Engineer: The target is a DUF177 domain-containing protein from Lactobacillaceae.

Target sequence: MEWTLSELRRFEDEPMHLQRTLDLKNAMKKRFPQQILAISPVQVDGFVTYDRGDATVAMQIKATVTVPSTRSLLPVELGLDFSFTESYTSDPAHLDRYDTENDLVFVLADGQTPIKFDEAVMENIIEQIPSRVLTPEEKAGASMPNGKDWDVKEEGSTDQEEVNSVDPRLAKLKELFPDQDKED

Starting minibinder sequence: SDIPMKDLALLYKDKDGIYFLRLIRDDGSYLFYRLPITDEHLEDVKNMIREYVKIGWIEEFEYRDETEEN

In silico complex, binder last:
Amino acid sequence: MEWTLSELRRFEDEPMHLQRTLDLKNAMKKRFPQQILAISPVQVDGFVTYDRGDATVAMQIKATVTVPSTRSLLPVELGLDFSFTESYTSDPAHLDRYDTENDLVFVLADGQTPIKFDEAVMENIIEQIPSRVLTPEEKAGASMPNGKDWDVKEEGSTDQEEVNSVDPRLAKLKELFPDQDKED
Amino acid sequence: SDIPMKDLALLYKDKDGIYFLRLIRDDGSYLFYRLPITDEHLEDVKNMIREYVKIGWIEEFEYRDETEEN
Repeated sequence: MEWTLSELRRFEDEPMHLQRTLDLKNAMKKRFPQQILAISPVQVDGFVTYDRGDATVAMQIKATVTVPSTRSLLPVELGLDFSFTESYTSDPAHLDRYDTENDLVFVLADGQTPIKFDEAVMENIIEQIPSRVLTPEEKAGASMPNGKDWDVKEEGSTDQEEVNSVDPRLAKLKELFPDQDKED
Repeated sequence: SDIPMKDLALLYKDKDGIYFLRLIRDDGSYLFYRLPITDEHLEDVKNMIREYVKIGWIEEFEYRDETEEN
């Protein structure tokens, strides 16, 4: 699904509540064949707002993806439950409205360029995949899934690479920034 | 075959010495990002983006220094 800013203007007074299940299996495999082996139906729930010519998309995403292990290439299922917020303007002068070090803001090519929501969802899903993915067996001595919580995220995985919670290209660049909280 | 992300990267230093990154999509839309870096970090940032080009995360990379435009 996609929208223009003109179409979204009707939500200026009341945000659009979007609650839907997307079938992105074929699209994800086509765009990211080396990273995505399978994906569940994608649940999206959130709001699209319009304010003074700009649109903001704020979504919660739930999906299960199957990706190759970075060590063995064996399939690994990852449960994804995350949110993203992206803003869209057709006027670069509007960038002053945003904190562009922390806000995700797209400048559309022109006022008729559509916001491609399905593509935004797919790109945000790929950005949630860690740079290092291991099978439970490869994690060696981690809590085995034998009826206990699979809960290695407790800050215990300090041998994991850096955080890839945003665009992995931006995540790696942020390691070079002097005032980022990931500086260590 | 596949259709990888084909963003173009424009890194630029404006006339005030502030660094920005644009990740430009196929339709000409771009993600706009202000980089909190100084001249000291510039070469490391360029090298990392050049690595992205080598591994196919970025299609092309351009750096522009607007402080040298007269």

Analyst: All structures and effects on binding here are computed, so they are plausible estimates and not measurements.

Engineer: In which direction does Met5Trp/Ile37Ser push binding?

Analyst: Downward, in the prediction, so the starting design remains the running best. Binder Met5 only grazes target Arg31 and Arg169, whereas tryptophan rests against Pro168 and Arg169. Binder Ile37 lies against target Phe177, which serine hardly reaches. Losing that nonpolar contact may outweigh what tryptophan adds, but the two effects cannot be separated.

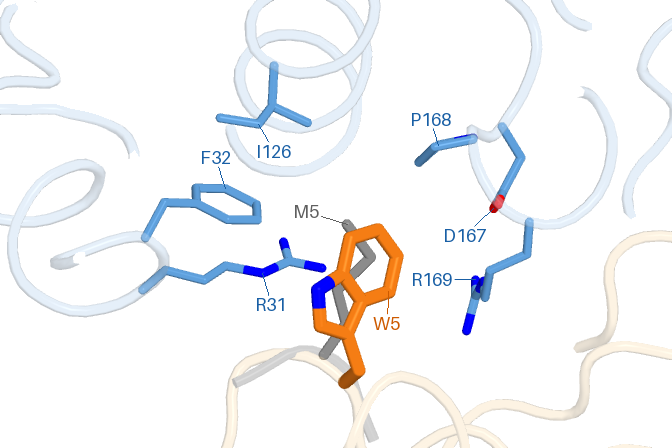
Met5Trp, with the old side chain in gray, the new one in orange and target residues, including Arg31, Pro168 and Arg169, in blue. These views use one predicted model apiece and draw its polar contacts as dashes; the discussion ignores those that don't recur across predictions.

Engineer: Assume Gly28Phe is introduced. Is binding predicted to drop?

Analyst: Yes, sharply. Binder Gly28 sits in the third strand, just brushing target Ala109, and with phenylalanine no reliable bound arrangement emerges. There may be no room for a ring, or the backbone may need a shape that glycine adopts more easily.

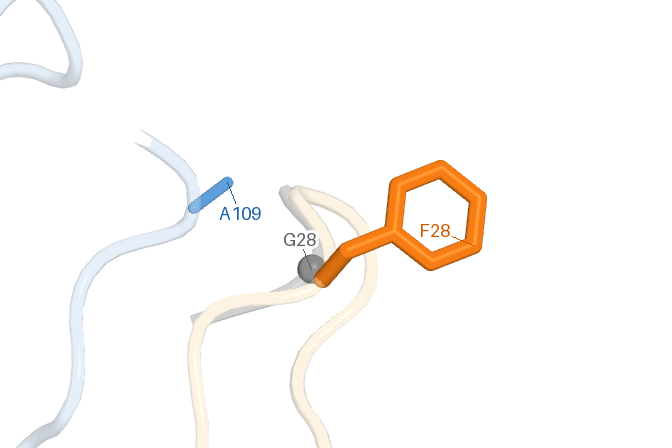
Gly28Phe beside target Ala109.

Engineer: Evaluate the effect of Tyr52Leu/Trp57Tyr on affinity.

Analyst: Predicted affinity decreases greatly. Tyr52, in the binder's helix, hydrogen-bonds to the backbone of target Arg169 and contacts that residue, Lys172 and Leu173. Binder Trp57, in a loop, covers target Pro168 and Arg169. The variant cannot be placed on the target with confidence. Both side chains shrink, which probably costs packing, though either mutation could be responsible.

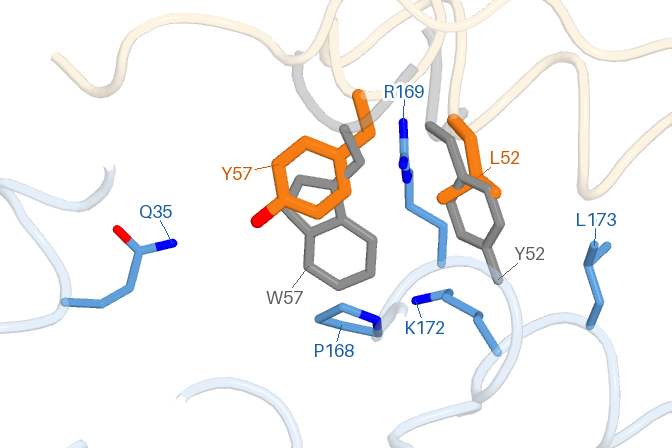
Tyr52Leu/Trp57Tyr with target Pro168, Arg169, Lys172 and Leu173.

Engineer: Is Tyr33Arg neutral as far as binding goes?

Analyst: No, it is predicted to be highly beneficial, and this variant becomes the running best. In the binder's third strand, Tyr33 touches target Glu101 and Phe177. Arginine lies along target Glu101 and Asn102 and hydrogen-bonds to the backbone of Thr100, Glu101 and Asp103. Its long, positive side chain carries several hydrogen-bond donors, which plausibly suits this acidic loop. Elsewhere, binder Asp27 gains a salt bridge to target Lys116, while binder Ile49 loses contact with target Leu173.

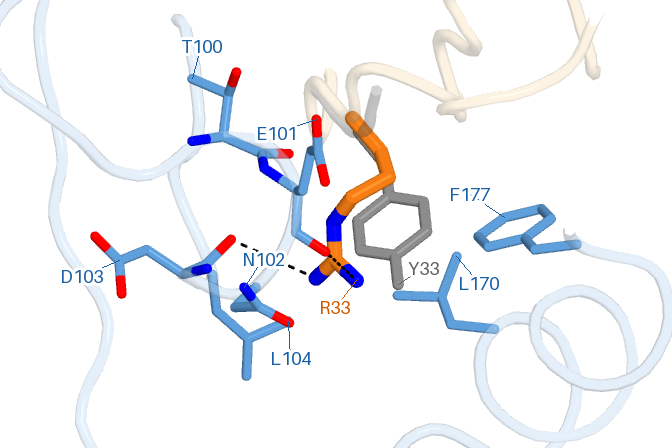
Tyr33Arg with target Thr100, Glu101, Asn102, Asp103 and Phe177.

Engineer: Which way does Lys6Tyr move binding?

Analyst: Upward, as modelled, and it joins Arg33 in the running best. Binder Lys6, in the opening loop, has no steady partner, while tyrosine meets target Phe177, a reasonable pairing of aromatic rings. The binder also shifts: its Asp2 and Ile3 gain hydrogen bonds to the backbone of target Gln34 and Arg31, respectively, and its Asp7 loses a salt bridge to target Arg169. Some of the benefit may come from this repositioning.

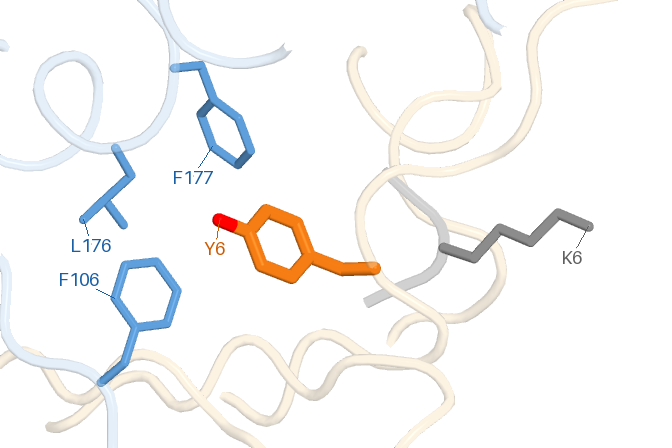
Lys6Tyr with target Phe106, Leu176 and Phe177.

Engineer: Suppose Leu23Glu/Phe32Val is introduced. Is binding expected to fall?

Analyst: Yes, by a wide margin. Leu23, in the binder's second strand, contacts target Leu176 and Phe177, whereas glutamate merely skims Leu170. At binder position 32, valine keeps the backbone hydrogen bond to target Val105 but gives up the ring's contacts with Leu95 and Thr100. The binder shifts, and its Arg33 loses hydrogen bonds to target Thr100 and Glu101. A charge beside nonpolar residues and a shortened side chain could both contribute.

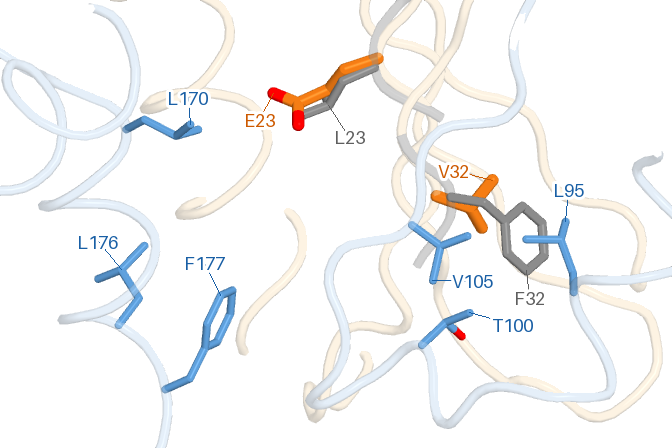
Leu23Glu/Phe32Val with target Leu95, Thr100, Val105, Leu170, Leu176 and Phe177.

Engineer: What does Asp2Asn/Ile55Glu do to affinity?

Analyst: Computed affinity increases, and both mutations enter the running best. Like aspartate, Asn2 in the binder's opening loop touches target Phe32 and hydrogen-bonds to the backbone of Gln34. It adds a hydrogen bond to target Gln35, perhaps because an amide can donate as well as accept. In the binder's helix, Ile55 has no steady contact and glutamate only just reaches target Gln180. The contacts point toward Asn2, but neither mutation is isolated.

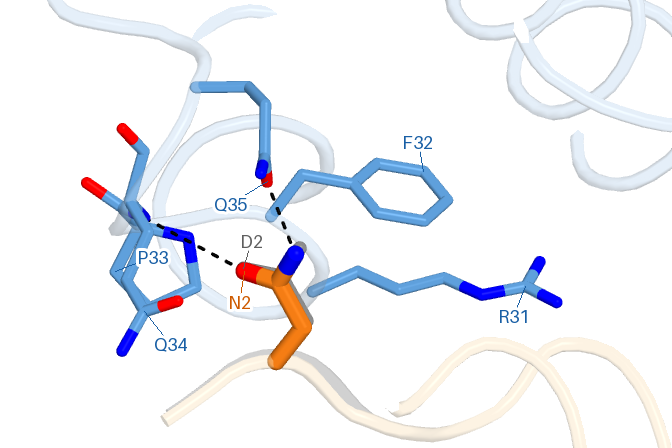
Asp2Asn with target Phe32, Gln34 and Gln35.

Engineer: Is Tyr30Glu a neutral change?

Analyst: No, it is predicted to be detrimental. Tyr30, in the binder's third strand, pairs backbone to backbone with target Val107 and lays its ring against that residue. Glutamate keeps the hydrogen bond but loses the packing, suggesting that the side chain matters in addition to the strand pairing.

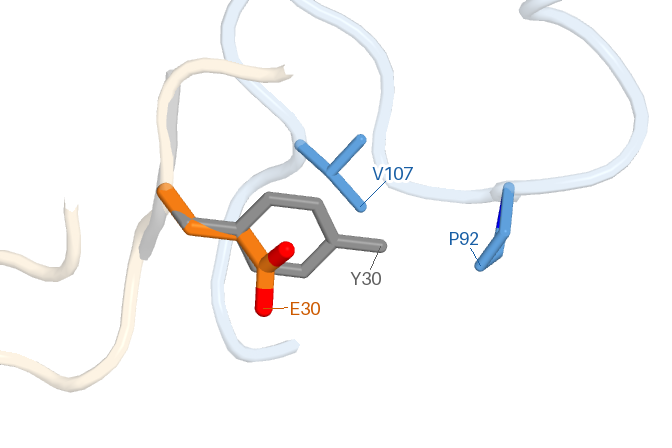
Tyr30Glu with target Pro92 and Val107.

Engineer: In which direction does Arg33Met push binding?

Analyst: Nowhere; predicted binding stays about level, and Arg33 is retained. In the running best, this arginine now touches target Glu101 and hydrogen-bonds to the backbone of Lys172. Methionine instead settles against target Lys172, Leu173 and Leu176, and binder His41 gains a hydrogen bond to target Arg169. The new contacts seem to compensate, so a long, flexible side chain may matter more here than charge.

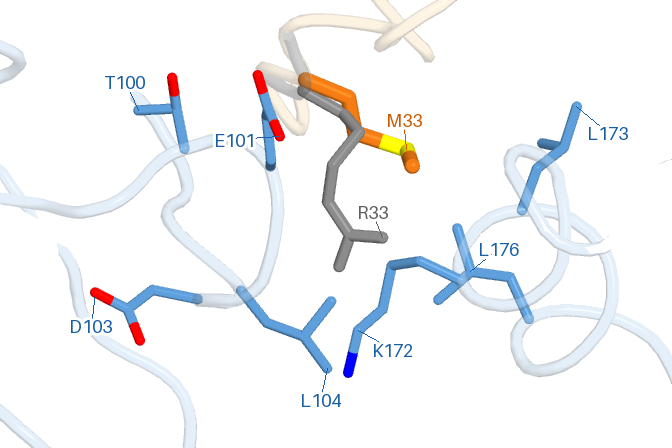
Arg33Met with target Glu101, Lys172, Leu173 and Leu176.

Engineer: Assume Glu55His is introduced. Is binding predicted to drop?

Analyst: No, it is predicted to hold roughly steady, and Glu55 stays. Histidine makes fuller contact with target Gln180 than glutamate does, and binder Tyr52 also reaches that residue. Extra packing on this polar loop residue apparently adds little.

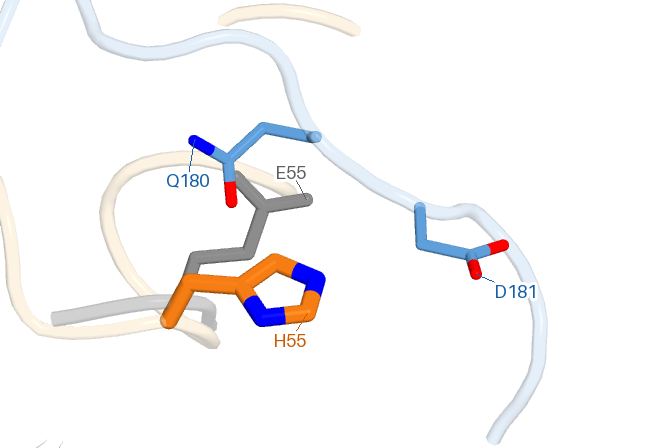
Glu55His with target Gln180 and Asp181.

Engineer: Evaluate the effect of Ser29Phe on affinity.

Analyst: Modelled affinity decreases steeply. Ser29, in the binder's third strand, sits against target Leu108 and hydrogen-bonds to the backbone of Ala109. With phenylalanine, the prediction finds no dependable complex. The ring offers no hydroxyl and is probably too bulky so close to the target's backbone.

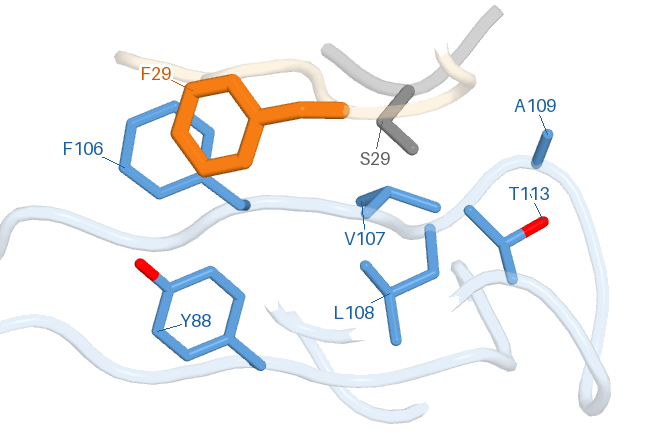
Ser29Phe, overlaid on the running best's pose, with target Val107, Leu108 and Ala109.

Engineer: Is Tyr30Leu/Arg33Ala neutral for binding?

Analyst: No, it is predicted to be very detrimental. The binder loses the ring that lies on target Val107 and the long side chain that reaches target Glu101 and Lys172. Its placement becomes too uncertain to read new contacts, and this pair alone cannot show which loss matters more.

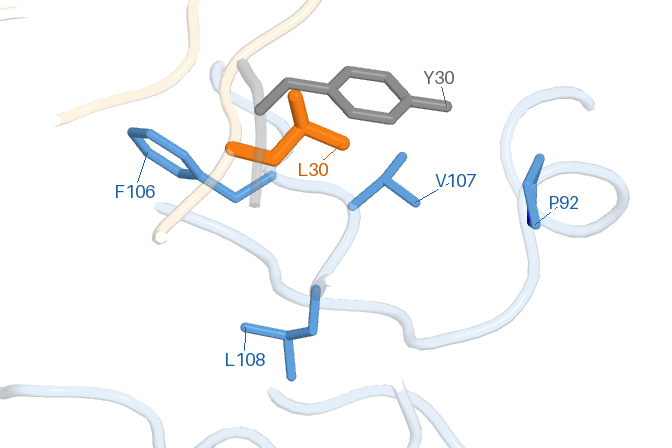
Tyr30Leu, overlaid on the running best's pose, with target Pro92, Phe106, Val107 and Leu108.

Engineer: Which way does Leu23Ile/Ile37Phe push binding?

Analyst: Downward, according to the prediction. Binder Leu23 contacts target Phe177, but isoleucine, which branches nearer the backbone, has no steady partner. Binder Ile37, in a loop, now only grazes target Arg169, and phenylalanine makes no lasting contact. The binder's opening loop also loosens, with Asn2 and Ile3 losing hydrogen bonds and Tyr6 leaving target Phe177. Leucine's shape may matter, though the second mutation clouds that inference.

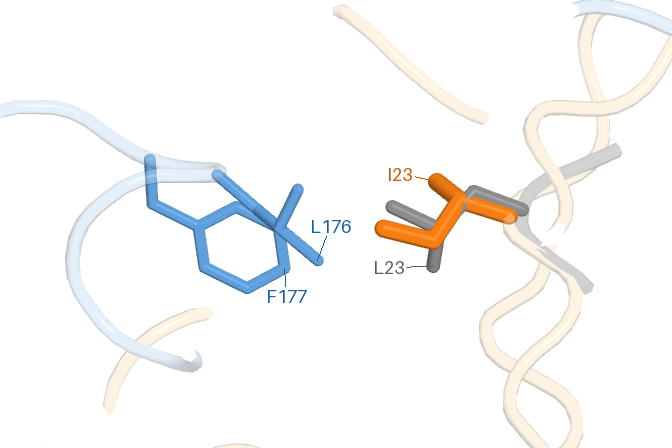
Leu23Ile with target Leu176 and Phe177.

Engineer: With Asp27Trp, is binding expected to drop?

Analyst: Yes, severely. Asp27, in the loop before the binder's third strand, forms a salt bridge with target Lys116. Tryptophan leaves no trustworthy bound structure. It removes the charge and adds bulk to a short turn, and either could explain the result.

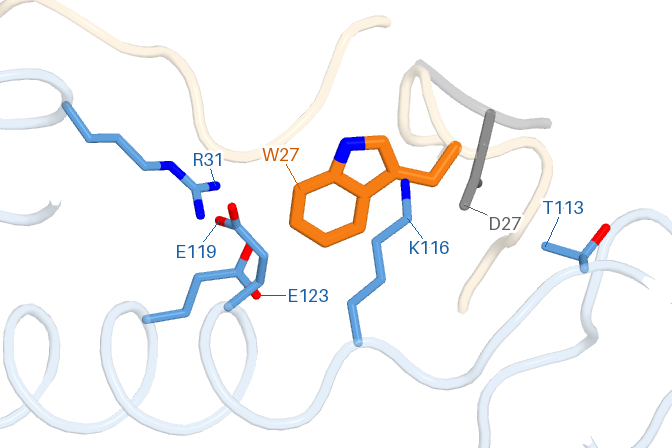
Asp27Trp, overlaid on the running best's pose, with target Thr113, Lys116 and Glu119.

Engineer: How does Tyr30Leu alone affect affinity?

Analyst: Predicted affinity decreases greatly, again without a convincing complex. This mutation is therefore enough to account for the Tyr30Leu/Arg33Ala result, leaving alanine's effect unknown. Since both leucine and glutamate fall short, the flat ring seems to suit target Val107 in a way that hydrophobicity alone does not. The contacts do not explain why leucine fares worse than glutamate.

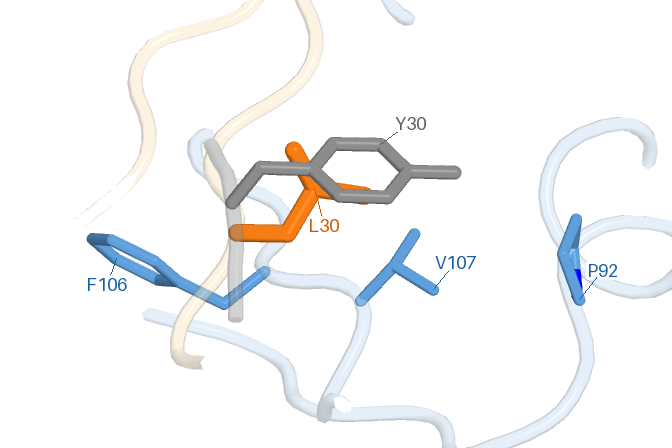
Tyr30Leu, overlaid on the running best's pose, with target Pro92, Phe106 and Val107.

Engineer: Is Leu31Ala/Arg34Pro a neutral change?

Analyst: No, it is computed to be strongly detrimental. In the binder's third strand, Leu31 contacts target Leu104, Val105, Phe106 and Leu176, of which alanine keeps only Phe106. Binder Arg34 makes a backbone hydrogen bond with target Thr100 and a salt bridge with Glu101. Proline, lacking both a backbone NH and a charge, merely touches Thr100. The binder shifts, and its Tyr6 and Leu23 leave target Phe177. Either mutation could undermine the strand's hold.

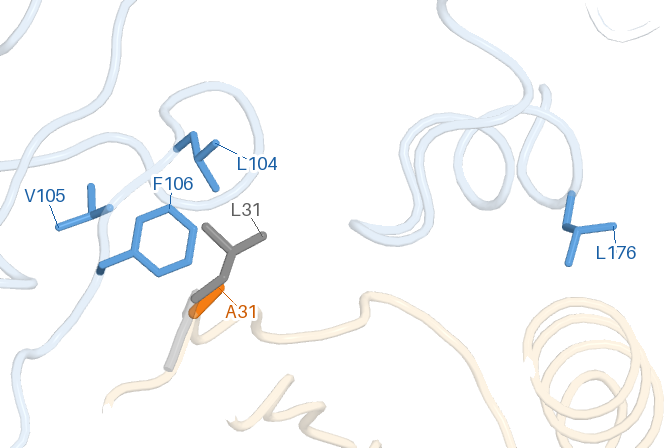
Leu31Ala with target Leu104, Val105, Phe106 and Leu176.

Engineer: In which direction does Phe32Val alone push binding?

Analyst: Downward, as modelled. Binder Val32 retains the backbone hydrogen bond with target Val105 and contact with Leu95, but loses Thr100, presumably for lack of reach. The decline is milder than with Leu23Glu/Phe32Val, hinting that Leu23Glu does harm too, although the running best differs between those comparisons.

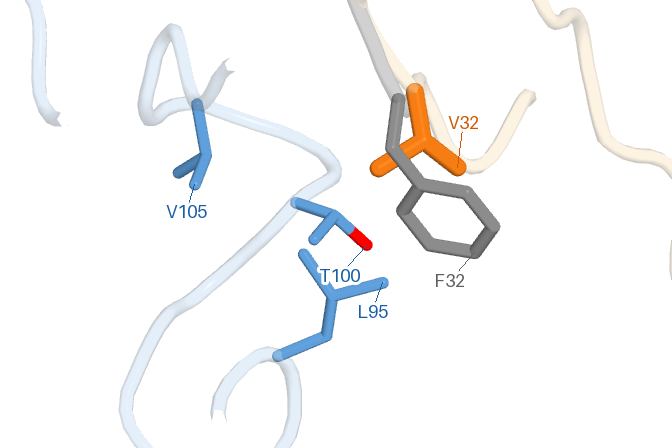
Phe32Val with target Leu95, Thr100 and Val105.

Engineer: Assume Met48Glu is introduced. Is binding predicted to drop?

Analyst: No, it is predicted to stay about level, and Met48 is kept. From the binder's helix, methionine touches target Leu170, Leu173 and Lys174. Glutamate loses Leu170 but keeps the others, so a flexible side chain of similar length may suffice, with its charge perhaps tolerated beside the lysine.

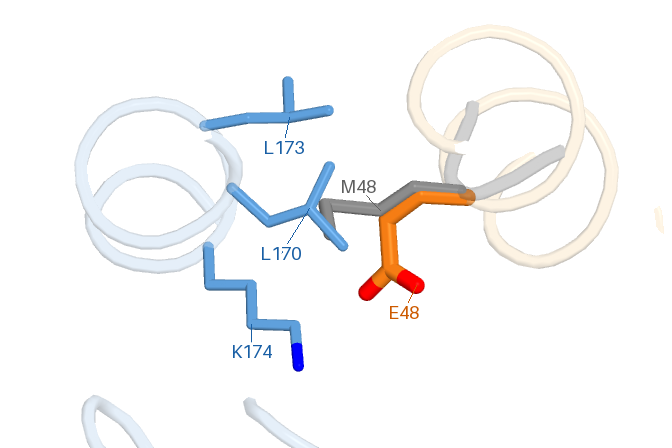
Met48Glu with target Leu170, Leu173 and Lys174.

Engineer: Which design ranks best overall?

Analyst: The one carrying Asp2Asn/Lys6Tyr/Tyr33Arg/Ile55Glu. Its predicted binding is far better than the starting design's, and its interface is modelled with confidence.

Final sequence: SNIPMYDLALLYKDKDGIYFLRLIRDDGSYLFRRLPITDEHLEDVKNMIREYVKEGWIEEFEYRDETEEN

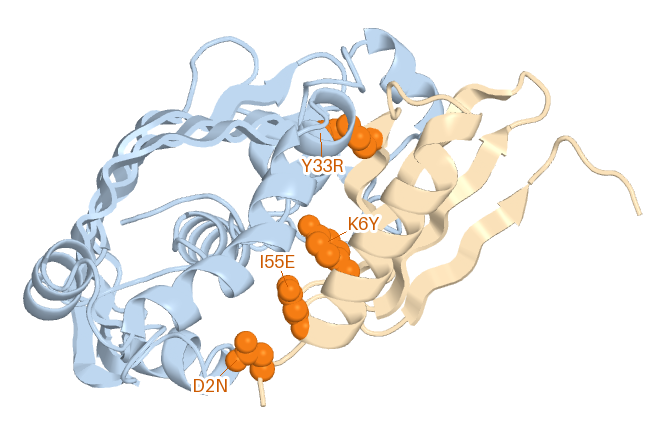
The whole final complex, with the target pale blue, the binder pale orange and side chains that differ from the start as orange spheres.

Engineer: What does this target want from a binder?

Analyst: The predictions favor a binder strand paired with the target's backbone at Val105, Val107 and Thr100. Along that binder strand, they favor small residues at Gly28 and Ser29, aromatic rings at Tyr30 and Phe32, and a long, flexible arginine or methionine at 33. Nonpolar Leu31 and positive Arg34 also look important, though they are only changed together.

Around the strand, they favor binder Asp27 opposite target Lys116, binder Tyr6 and probably Leu23 against target Phe177, and possibly an amide at binder position 2 near target Gln35. The binder's aromatic pair, Tyr52 and Trp57, is best retained, while position 48 tolerates glutamate and 55 takes glutamate or histidine about equally.

They argue against bulky rings at binder positions 27 to 29, against giving up the rings at 30 and 32 and, less certainly, against a negative charge at 23 or proline in the pairing strand.